# Tuning a nanobody against a clostridial U32 family peptidase

The starting design is a 115-residue nanobody (VHH) that sits across several strands and neighbouring loops of its target, a U32 family peptidase from Clostridia, or possibly just one domain of it.

Target sequence: MEAILVQVNPKEIDFLNKIIEGYDGLAMVTTADAKEGLVEVHVTPDTREEVIRILEDFPVPVKILRR

Starting nanobody: QVQLQESGGGLVQPGGSLRLSCAASGSALSAYTVGWYRQPPGKQREWVATITSSGSTYYADSVKGRFAISRDNAKNTVYLQMNDLKPEDTAVYYCNAFDGDGDSWGQGTQVTVSS

Here is the predicted structure of the unmutated complex.
């Protein structure tokens, strides 16, 4: 299953990781390009829709590229 | 602030090819993540492809294998080579430059794929 690909301000990568980590076992975040703010959010089929909802309502701007 | 101008759109038959250009002024595009987006008639703007400042490329599933994004820093221009075009590729195509804080958008170029 392909990861969700998102783009954020690079300074927000650590914040994104902390928020996602706070949802024990929901998803894992890996950085695709730290300088550009590109981040992969790894989900399961069961968690994908909930994770997208969280990203759409995120406290800082998040661009969802690949859903 | 970077200013973007798209060009290269037009009318093409299914199976044809076009190359879109996104020319930048005001700043070096080499420092930006550059993306192509498209807005089909009556639909929301959707992401198509991205090239990072380091040259890594990413594509939407619907265009993977048919479209290729590339960068020519000497010309301060990013390209979208579109091959095997289909009617569903009909849209206004927009170039976007992202610098970490905000987006700069071009005005768009129309691509119409019709027999």
């Amino acid at each position: 299953m392909e990861a969700i690909l998102v783009q954020v301000n690079p300074k927000e990568i650590d914040f994104l990781n902390k928020i996602i980590e706070g949802y024990d076992g929901l998803a894992m975040v890996t950085t695709a390009d730290a300088k550009e703010g590109l981040v992969e959010v790894h989900v399961t089929p069961d968690t994908r829709e909930e994770v997208i909802r969280i990203l759409e309502d995120f406290p800082v701007p998040v661009k969802i590229l690949r859903r | 602030q970077v200013q973007l101008q798209e060009s290269g759109g037009g009318l093409v038959q299914p199976g044809g090819s076009l190359r879109l250009s996104c020319a930048a002024s005001g700043s070096a595009l080499s420092a930006y993540t550059v993306g192509w987006y498209r807005q089909p008639p009556g639909k929301q703007r959707e992401w198509v492809a991205t090239i990072t400042s380091s040259g890594s490329t990413y594509y939407a599933d619907s265009v993977k294998g048919r479209f290729a994004i590339s960068r020519d820093n000497a010309k301060n221009t990013v390209y979208l080579q579109m091959n095997d075009l289909k009617p569903e590729d009909t849209a206004v195509y927009y170039c976007n430059a992202f610098d970490g804080d905000g987006d700069s958008w071009g005005q768009g170029t129309q691509v119409t794929v019709s027999s």

All structures and binding effects here are computed predictions, so don't read them as experimental results. Numbering runs sequentially along each chain and follows no antibody scheme.

The binder's Thr33 (CDR1) and Ser53 (CDR2) hydrogen bond to target Glu36, with binder Thr52 resting against it, while binder Tyr58 covers target Leu5 and Leu38. In CDR3, Phe98 lies on target Gln7 and Val8, and Asp101 and the Gly100 backbone hydrogen bond to target Asn9. Target Lys63 makes hydrogen bonds with binder Tyr37 and Asn96 and a salt bridge with binder Asp103. Framework Trp47 lies across target Leu5, Leu65 and Arg66, and framework Asp61 sits near the like charge of target Glu2.

## Trial 1: T33N

For binding to the target, T33N is predicted to be beneficial. This CDR1 position gives up its hydrogen bond to target Glu36 and leans on target Gln7, where one amide may sit comfortably beside another.

Elsewhere, binder Ser54 picks up a hydrogen bond to Glu36, and binder Tyr37 settles against target Lys63. The binder's Tyr58, Asn96 and Gly100 lose their respective holds on target Leu5, Lys63 and Asn9, so the gain may reflect the whole rearrangement. T33N is carried forward.

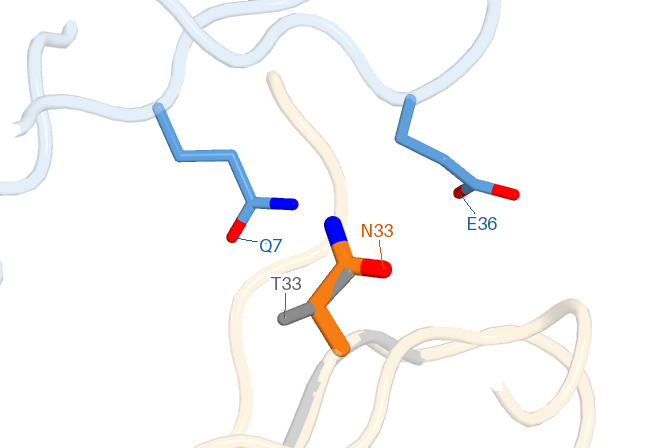
T33N near target Gln7 and Glu36, with the old binder laid onto the new pose, the old side chain in gray, the new in orange and the target in blue. Throughout, dashed lines are the polar contacts of just the one model drawn; the text goes by what most predictions agree on, which may be fewer bonds.

## Trial 2: S56T

Swapping in S56T is expected to leave the nanobody a weaker binder. In CDR2, Ser56 only grazes target Glu36, and threonine grazes target Asp33 instead. Such faint contacts don't explain the loss, and serine stays.

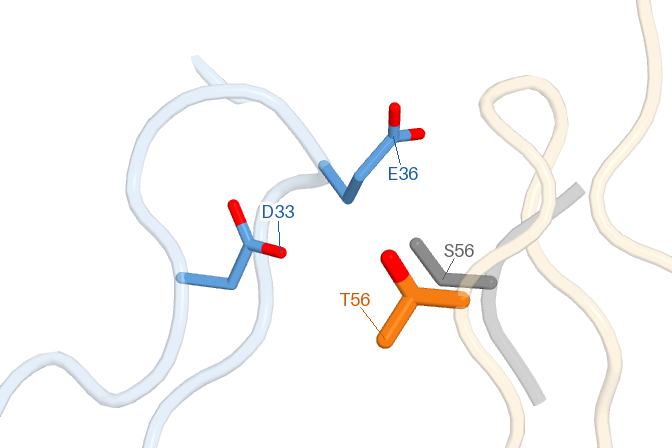
S56T beside target Asp33 and Glu36.

## Trial 3: G100L

Predicted binding with G100L worsens sharply. Gly100 in CDR3 lightly brushes target Asn9 and Pro61, and with leucine the binder can no longer be placed reliably. The loop, as it sits in this design, may lack room for a side chain. The swap is dropped.

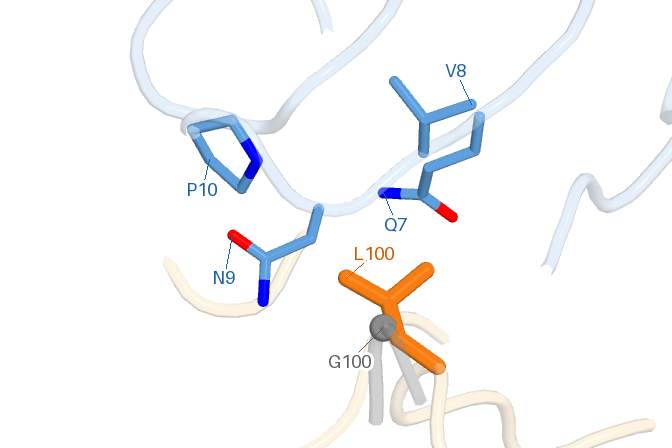
G100L with target Gln7, Val8, Asn9 and Pro10.

## Trial 4: G100A

In this model, G100A appears to leave the binder far worse at binding the target. Even a methyl group beside target Asn9 leaves no trustworthy complex. That suggests the current loop needs a very close approach, or a backbone shape that comes easily to glycine. Gly100 stays.

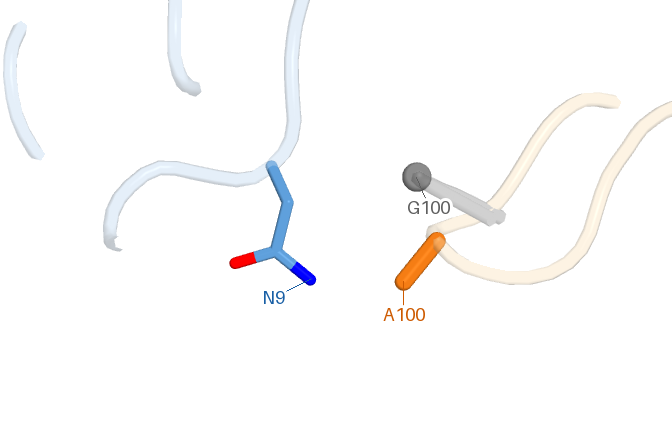
G100A next to target Asn9.

## Trial 5: G102I

All told, the G102I variant is predicted to bind the target more strongly. Neither residue at this CDR3 position keeps a lasting contact with the target, so the interface offers no explanation. A branched side chain might limit the loop's flexibility, but that is a guess. G102I joins T33N in the best design so far.

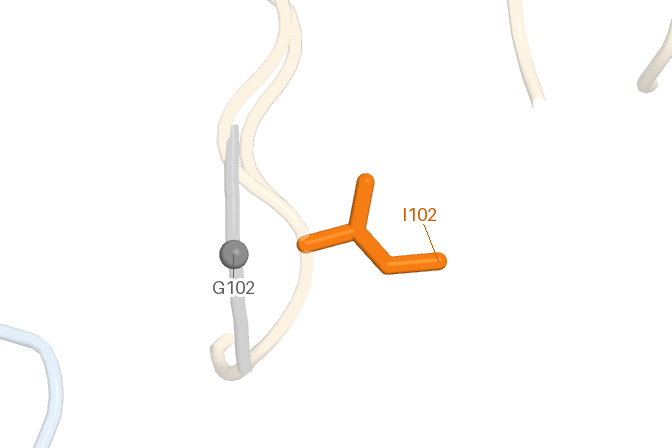
G102I, with no target residue near enough to draw.

## Trial 6: T52I

T52I is computed to be very harmful to binding. In the best design so far, Thr52 of CDR2 both hydrogen bonds to target Glu36 and rests against it, whereas the variant finds no convincing fit. Isoleucine keeps the branching but loses the hydroxyl, probably putting a larger, greasy group against a carboxylate. Threonine stays.

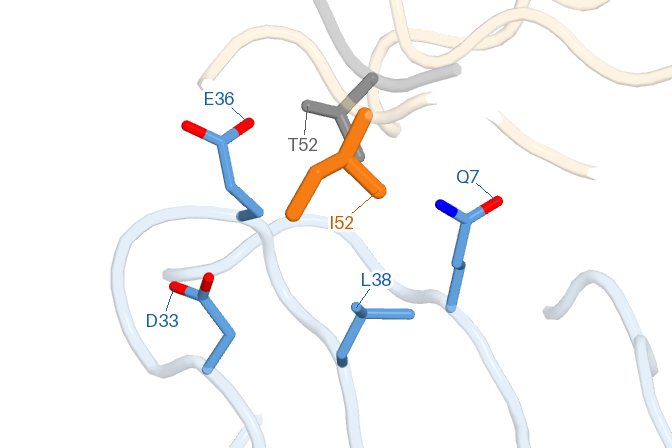
T52I among target Gln7, Asp33, Glu36 and Leu38.

## Trial 7: T52H/D101W

Swapping in T52H/D101W gives a much weaker binder in the prediction. The pair removes binder Thr52's bond to target Glu36 and puts a large ring where binder Asp101 skims target Pro61. The resulting complex is too uncertain to read contacts from. Trial 6 makes position 52 a suspect, but the two effects can't be separated, and both swaps are dropped.

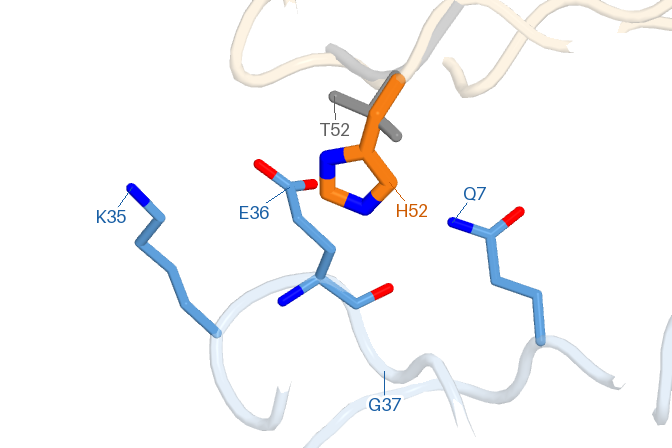
T52H, with the variant laid onto the earlier design's pose, near target Gln7, Lys35, Glu36 and Gly37.

## Trial 8: Y58L

Modelled binding with Y58L improves. Tyr58 in CDR2 hydrogen bonds to target Asp33 and lies against target Leu38, and leucine keeps only the Leu38 contact. The hydrogen bond seems dispensable, perhaps because an aliphatic side chain fits this leucine-rich surface better than a long ring. The best design so far is now T33N/Y58L/G102I.

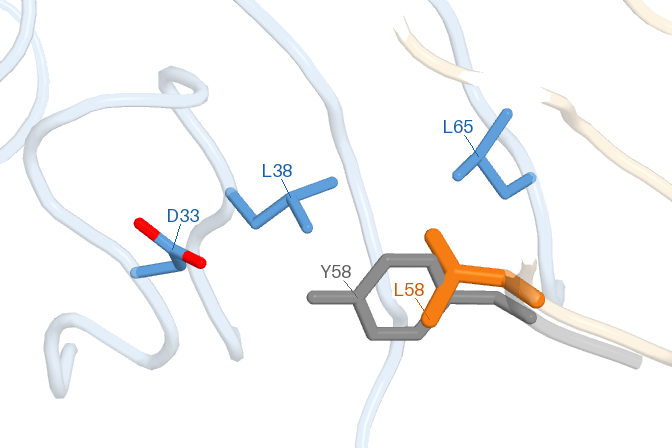
Y58L with target Asp33, Leu38 and Leu65.

## Trial 9: S56T

On this updated background, S56T appears to leave predicted binding no better or worse. Binder Ser56 has no consistent partner here, and threonine only just reaches target Glu36. The same swap costs something in trial 2, so its effect seems to depend on its surroundings. It isn't adopted.

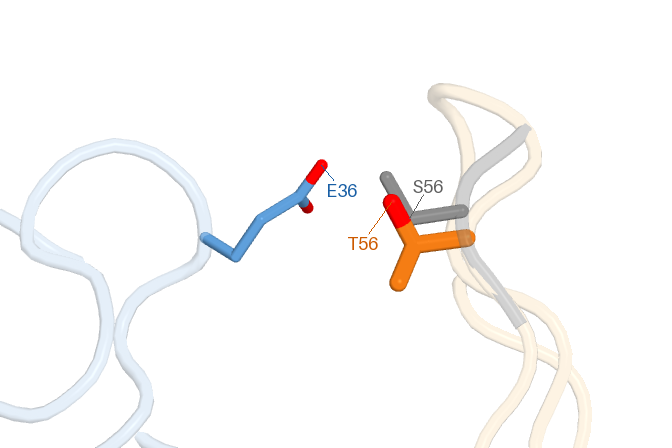
S56T near target Glu36.

## Trial 10: D99Y

All told, the D99Y variant is expected to bind far more weakly. Asp99 in CDR3 has a glancing contact with target Asn9, and tyrosine finds no regular partner. So small a contact hardly accounts for the drop, though the bulky ring might disturb the loop. Asp99 stays.

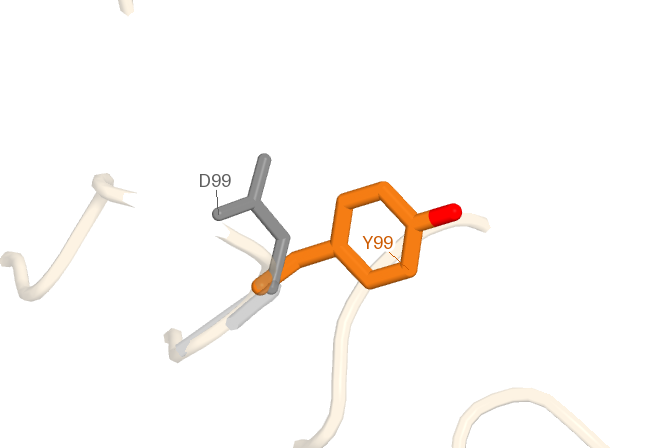
D99Y, with no target residue within drawing range.

## Trial 11: T50P/G100L

For target binding, T50P/G100L is predicted to be very harmful. Binder Thr50 in CDR2 grazes target Gln7 and Leu65, binder Gly100 grazes target Asn9 and Pro61, and the variant has no dependable placement. Proline could distort the strand leading into the CDR2 loop, but G100L has also hurt alone, so the blame is unclear. The pair is rejected.

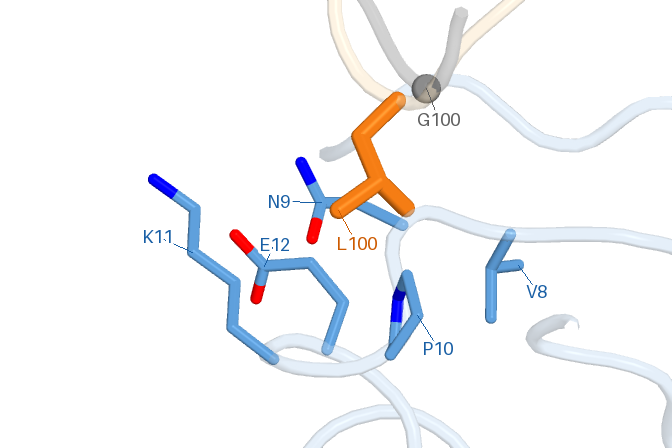
G100L, with the variant laid onto the earlier design's pose, beside target Val8 through Glu12.

## Trial 12: N33D/F98Y

Swapping in N33D/F98Y is expected to leave a much weaker binder. Binder position 33 nearly lets go of target Gln7. Binder Phe98 spans target Gln7, Val8, Pro61 and Lys63, but tyrosine retains only Lys63.

New contacts from binder Tyr37, Trp47 and Ser56, to target Lys63, Leu5 and Glu36 respectively, don't compensate. The added charge, the added hydroxyl or both could be responsible, and neither swap is kept.

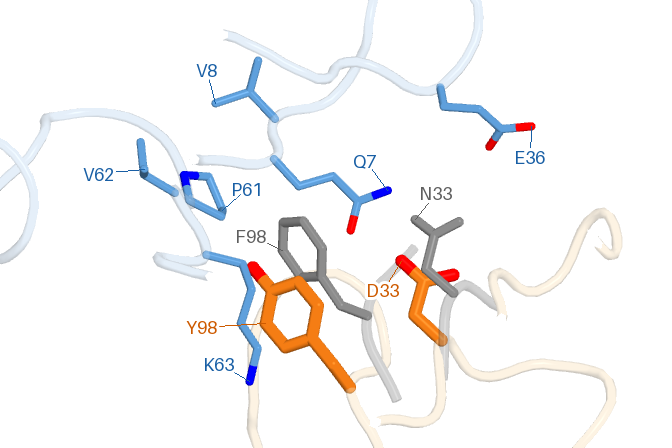
N33D/F98Y with target Gln7, Val8, Glu36 and Pro61 through Lys63.

## Trial 13: N33D

Computed binding with N33D alone worsens greatly. Binder Asn33 rests on target Gln7, while aspartate leaves the docking unresolved. The two side chains have almost the same shape, so repulsion from nearby target Glu36 is a likely cause. This swap could account for trial 12 by itself, which leaves the effect of F98Y unknown. Asn33 stays.

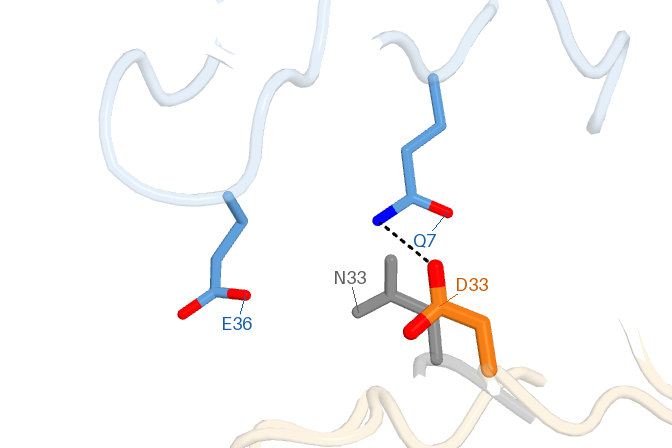
N33D beside target Gln7 and Glu36.

## Trial 14: S53T

In this model, S53T appears to make little difference to binding. Ser53 in CDR2 now only brushes target Glu36, and threonine forms a hydrogen bond to it. An extra bond may add little when it replaces one to water. The best design so far is unchanged.

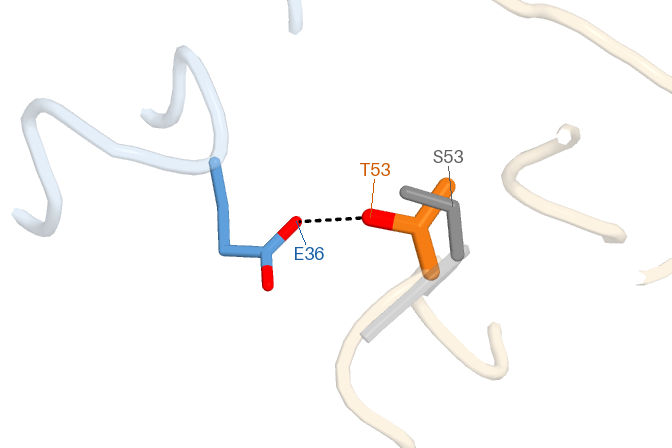
S53T next to target Glu36.

## Trial 15: D99N

Overall, the D99N variant is predicted to bind about the same. Both side chains make the same light contact with target Asn9. Read alongside D99Y, this suggests that size or shape matters more than charge at binder position 99. The swap isn't carried forward.

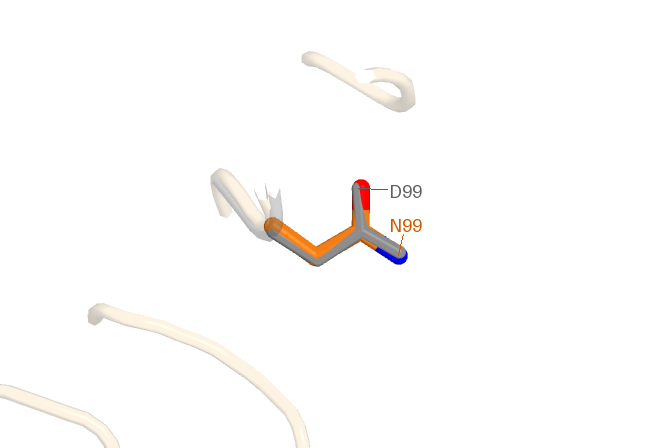
D99N, with no target residue close enough to show.

## Trial 16: L58T

L58T is modelled as very harmful to binding. Binder Leu58 sits against target Leu38, whereas threonine loses that contact and merely skims target Leu5. Tyrosine and leucine both reach this hydrophobic patch, and threonine is probably too short and polar to cover it. Leucine stays.

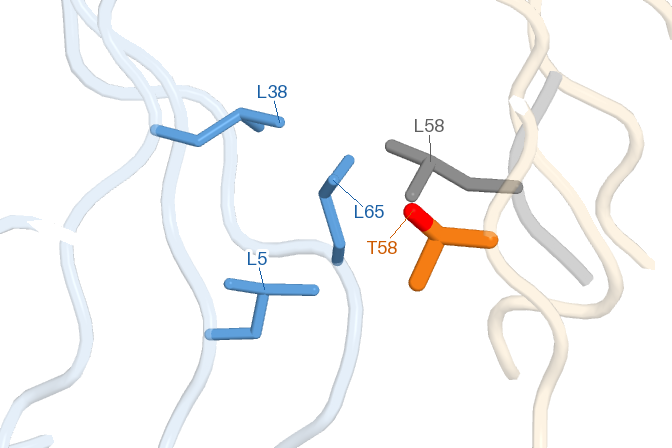
L58T among target Leu5, Leu38 and Leu65.

## Trial 17: N33S

Swapping in N33S is predicted to leave a roughly equal binder. Where binder Asn33 lies against target Gln7, serine hydrogen bonds to it. Either of these small, neutral side chains seems to suit that polar neighbour, and Asn33 is retained.

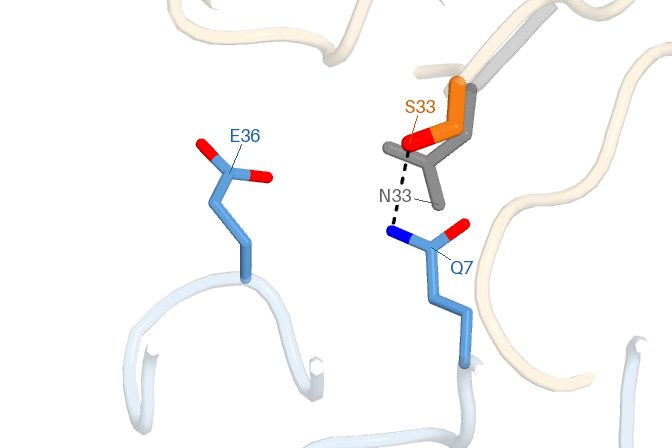
N33S with target Gln7 and Glu36.

## Trial 18: D101Y

Predicted binding with D101Y holds. Binder Asp101 hardly meets target Pro61, and tyrosine lays its ring against target Asn9. This CDR3 position apparently has room for bulk but gains little from it, so aspartate stays.

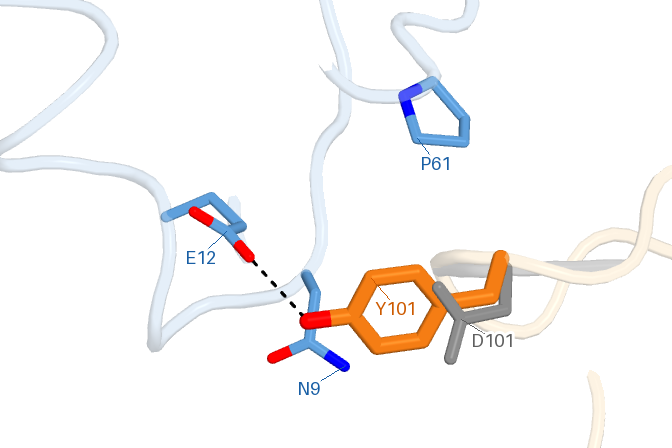
D101Y near target Asn9, Glu12 and Pro61.

## Trial 19: S56T/G100L

In this model, S56T/G100L appears to leave the binder better at binding the target. The pose shifts, and binder position 56, previously without a partner, now hydrogen bonds to target Asp33 and presses against it. Binder Leu100 lies along target Gln7, Val8 and Asn9, where glycine only brushed Asn9 and Pro61.

Binder Asn33 moves from target Gln7 to target Glu36, hydrogen bonding and nestling against it, while binder Ser54 loses its bond there. Binder Tyr37 gains a hydrogen bond to the backbone of target Leu65 as binder Trp47 slips off that residue.

S56T alone is neutral on this background, so leucine helps when Thr56 is present, plausibly because the shifted pose makes room for it. G100L alone is tested only before G102I and Y58L, so those swaps may also help accommodate it. Both new swaps are kept.

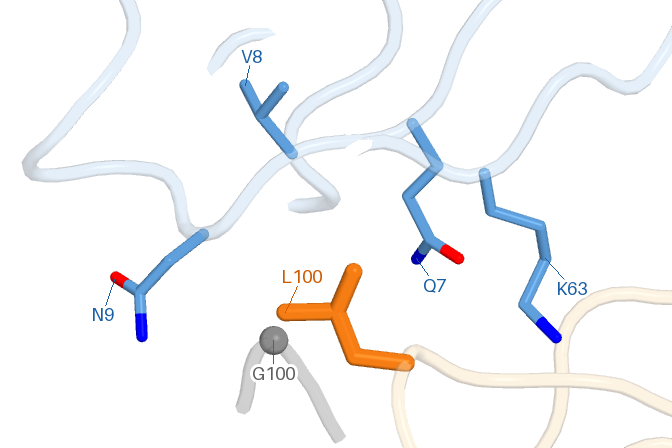
G100L with target Gln7, Val8, Asn9 and Lys63.

## The final design and what this target wants

The overall best is T33N/S56T/Y58L/G100L/G102I. It is predicted to bind far better than the start, and its interface is modelled with confidence.

Final sequence: QVQLQESGGGLVQPGGSLRLSCAASGSALSAYNVGWYRQPPGKQREWVATITSSGTTLYADSVKGRFAISRDNAKNTVYLQMNDLKPEDTAVYYCNAFDLDIDSWGQGTQVTVSS

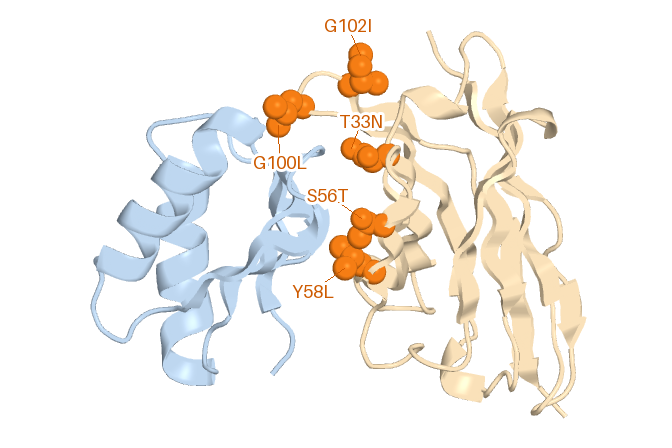
The whole final complex, with the target in pale blue, the binder in pale orange and the side chains that differ from the start as orange spheres.

Against the target's acidic Asp33 and Glu36, the predictions favor small, neutral hydrogen bond donors. Binder Asn33 and Ser53 serve Glu36, while binder Thr52 and Thr56 serve Asp33. Before the pose shifts, the binder also tolerates serine at 33 and threonine at 53. Avoid a negative charge at 33, and keep the threonine at 52.

On the target's strands, the predictions favor hydrophobic cover. Binder Leu58 ends up on target Leu5 and Ala32, binder Trp47 on target Leu5 and Arg66, and binder Phe98 on target Gln7 and Leu65. Avoid a short polar residue at 58. Hydrogen bonds involving backbone atoms complete the interface, linking binder Tyr37, Asp61 and Asp99 to target Leu65, Glu2 and Lys63 respectively.

In the rest of CDR3, the predictions favor aspartate or asparagine over a bulky ring at 99, and isoleucine over glycine at 102. Replacing Gly100 is risky: leucine pays off only alongside the other final swaps, so judge it together with the residues and pose around it.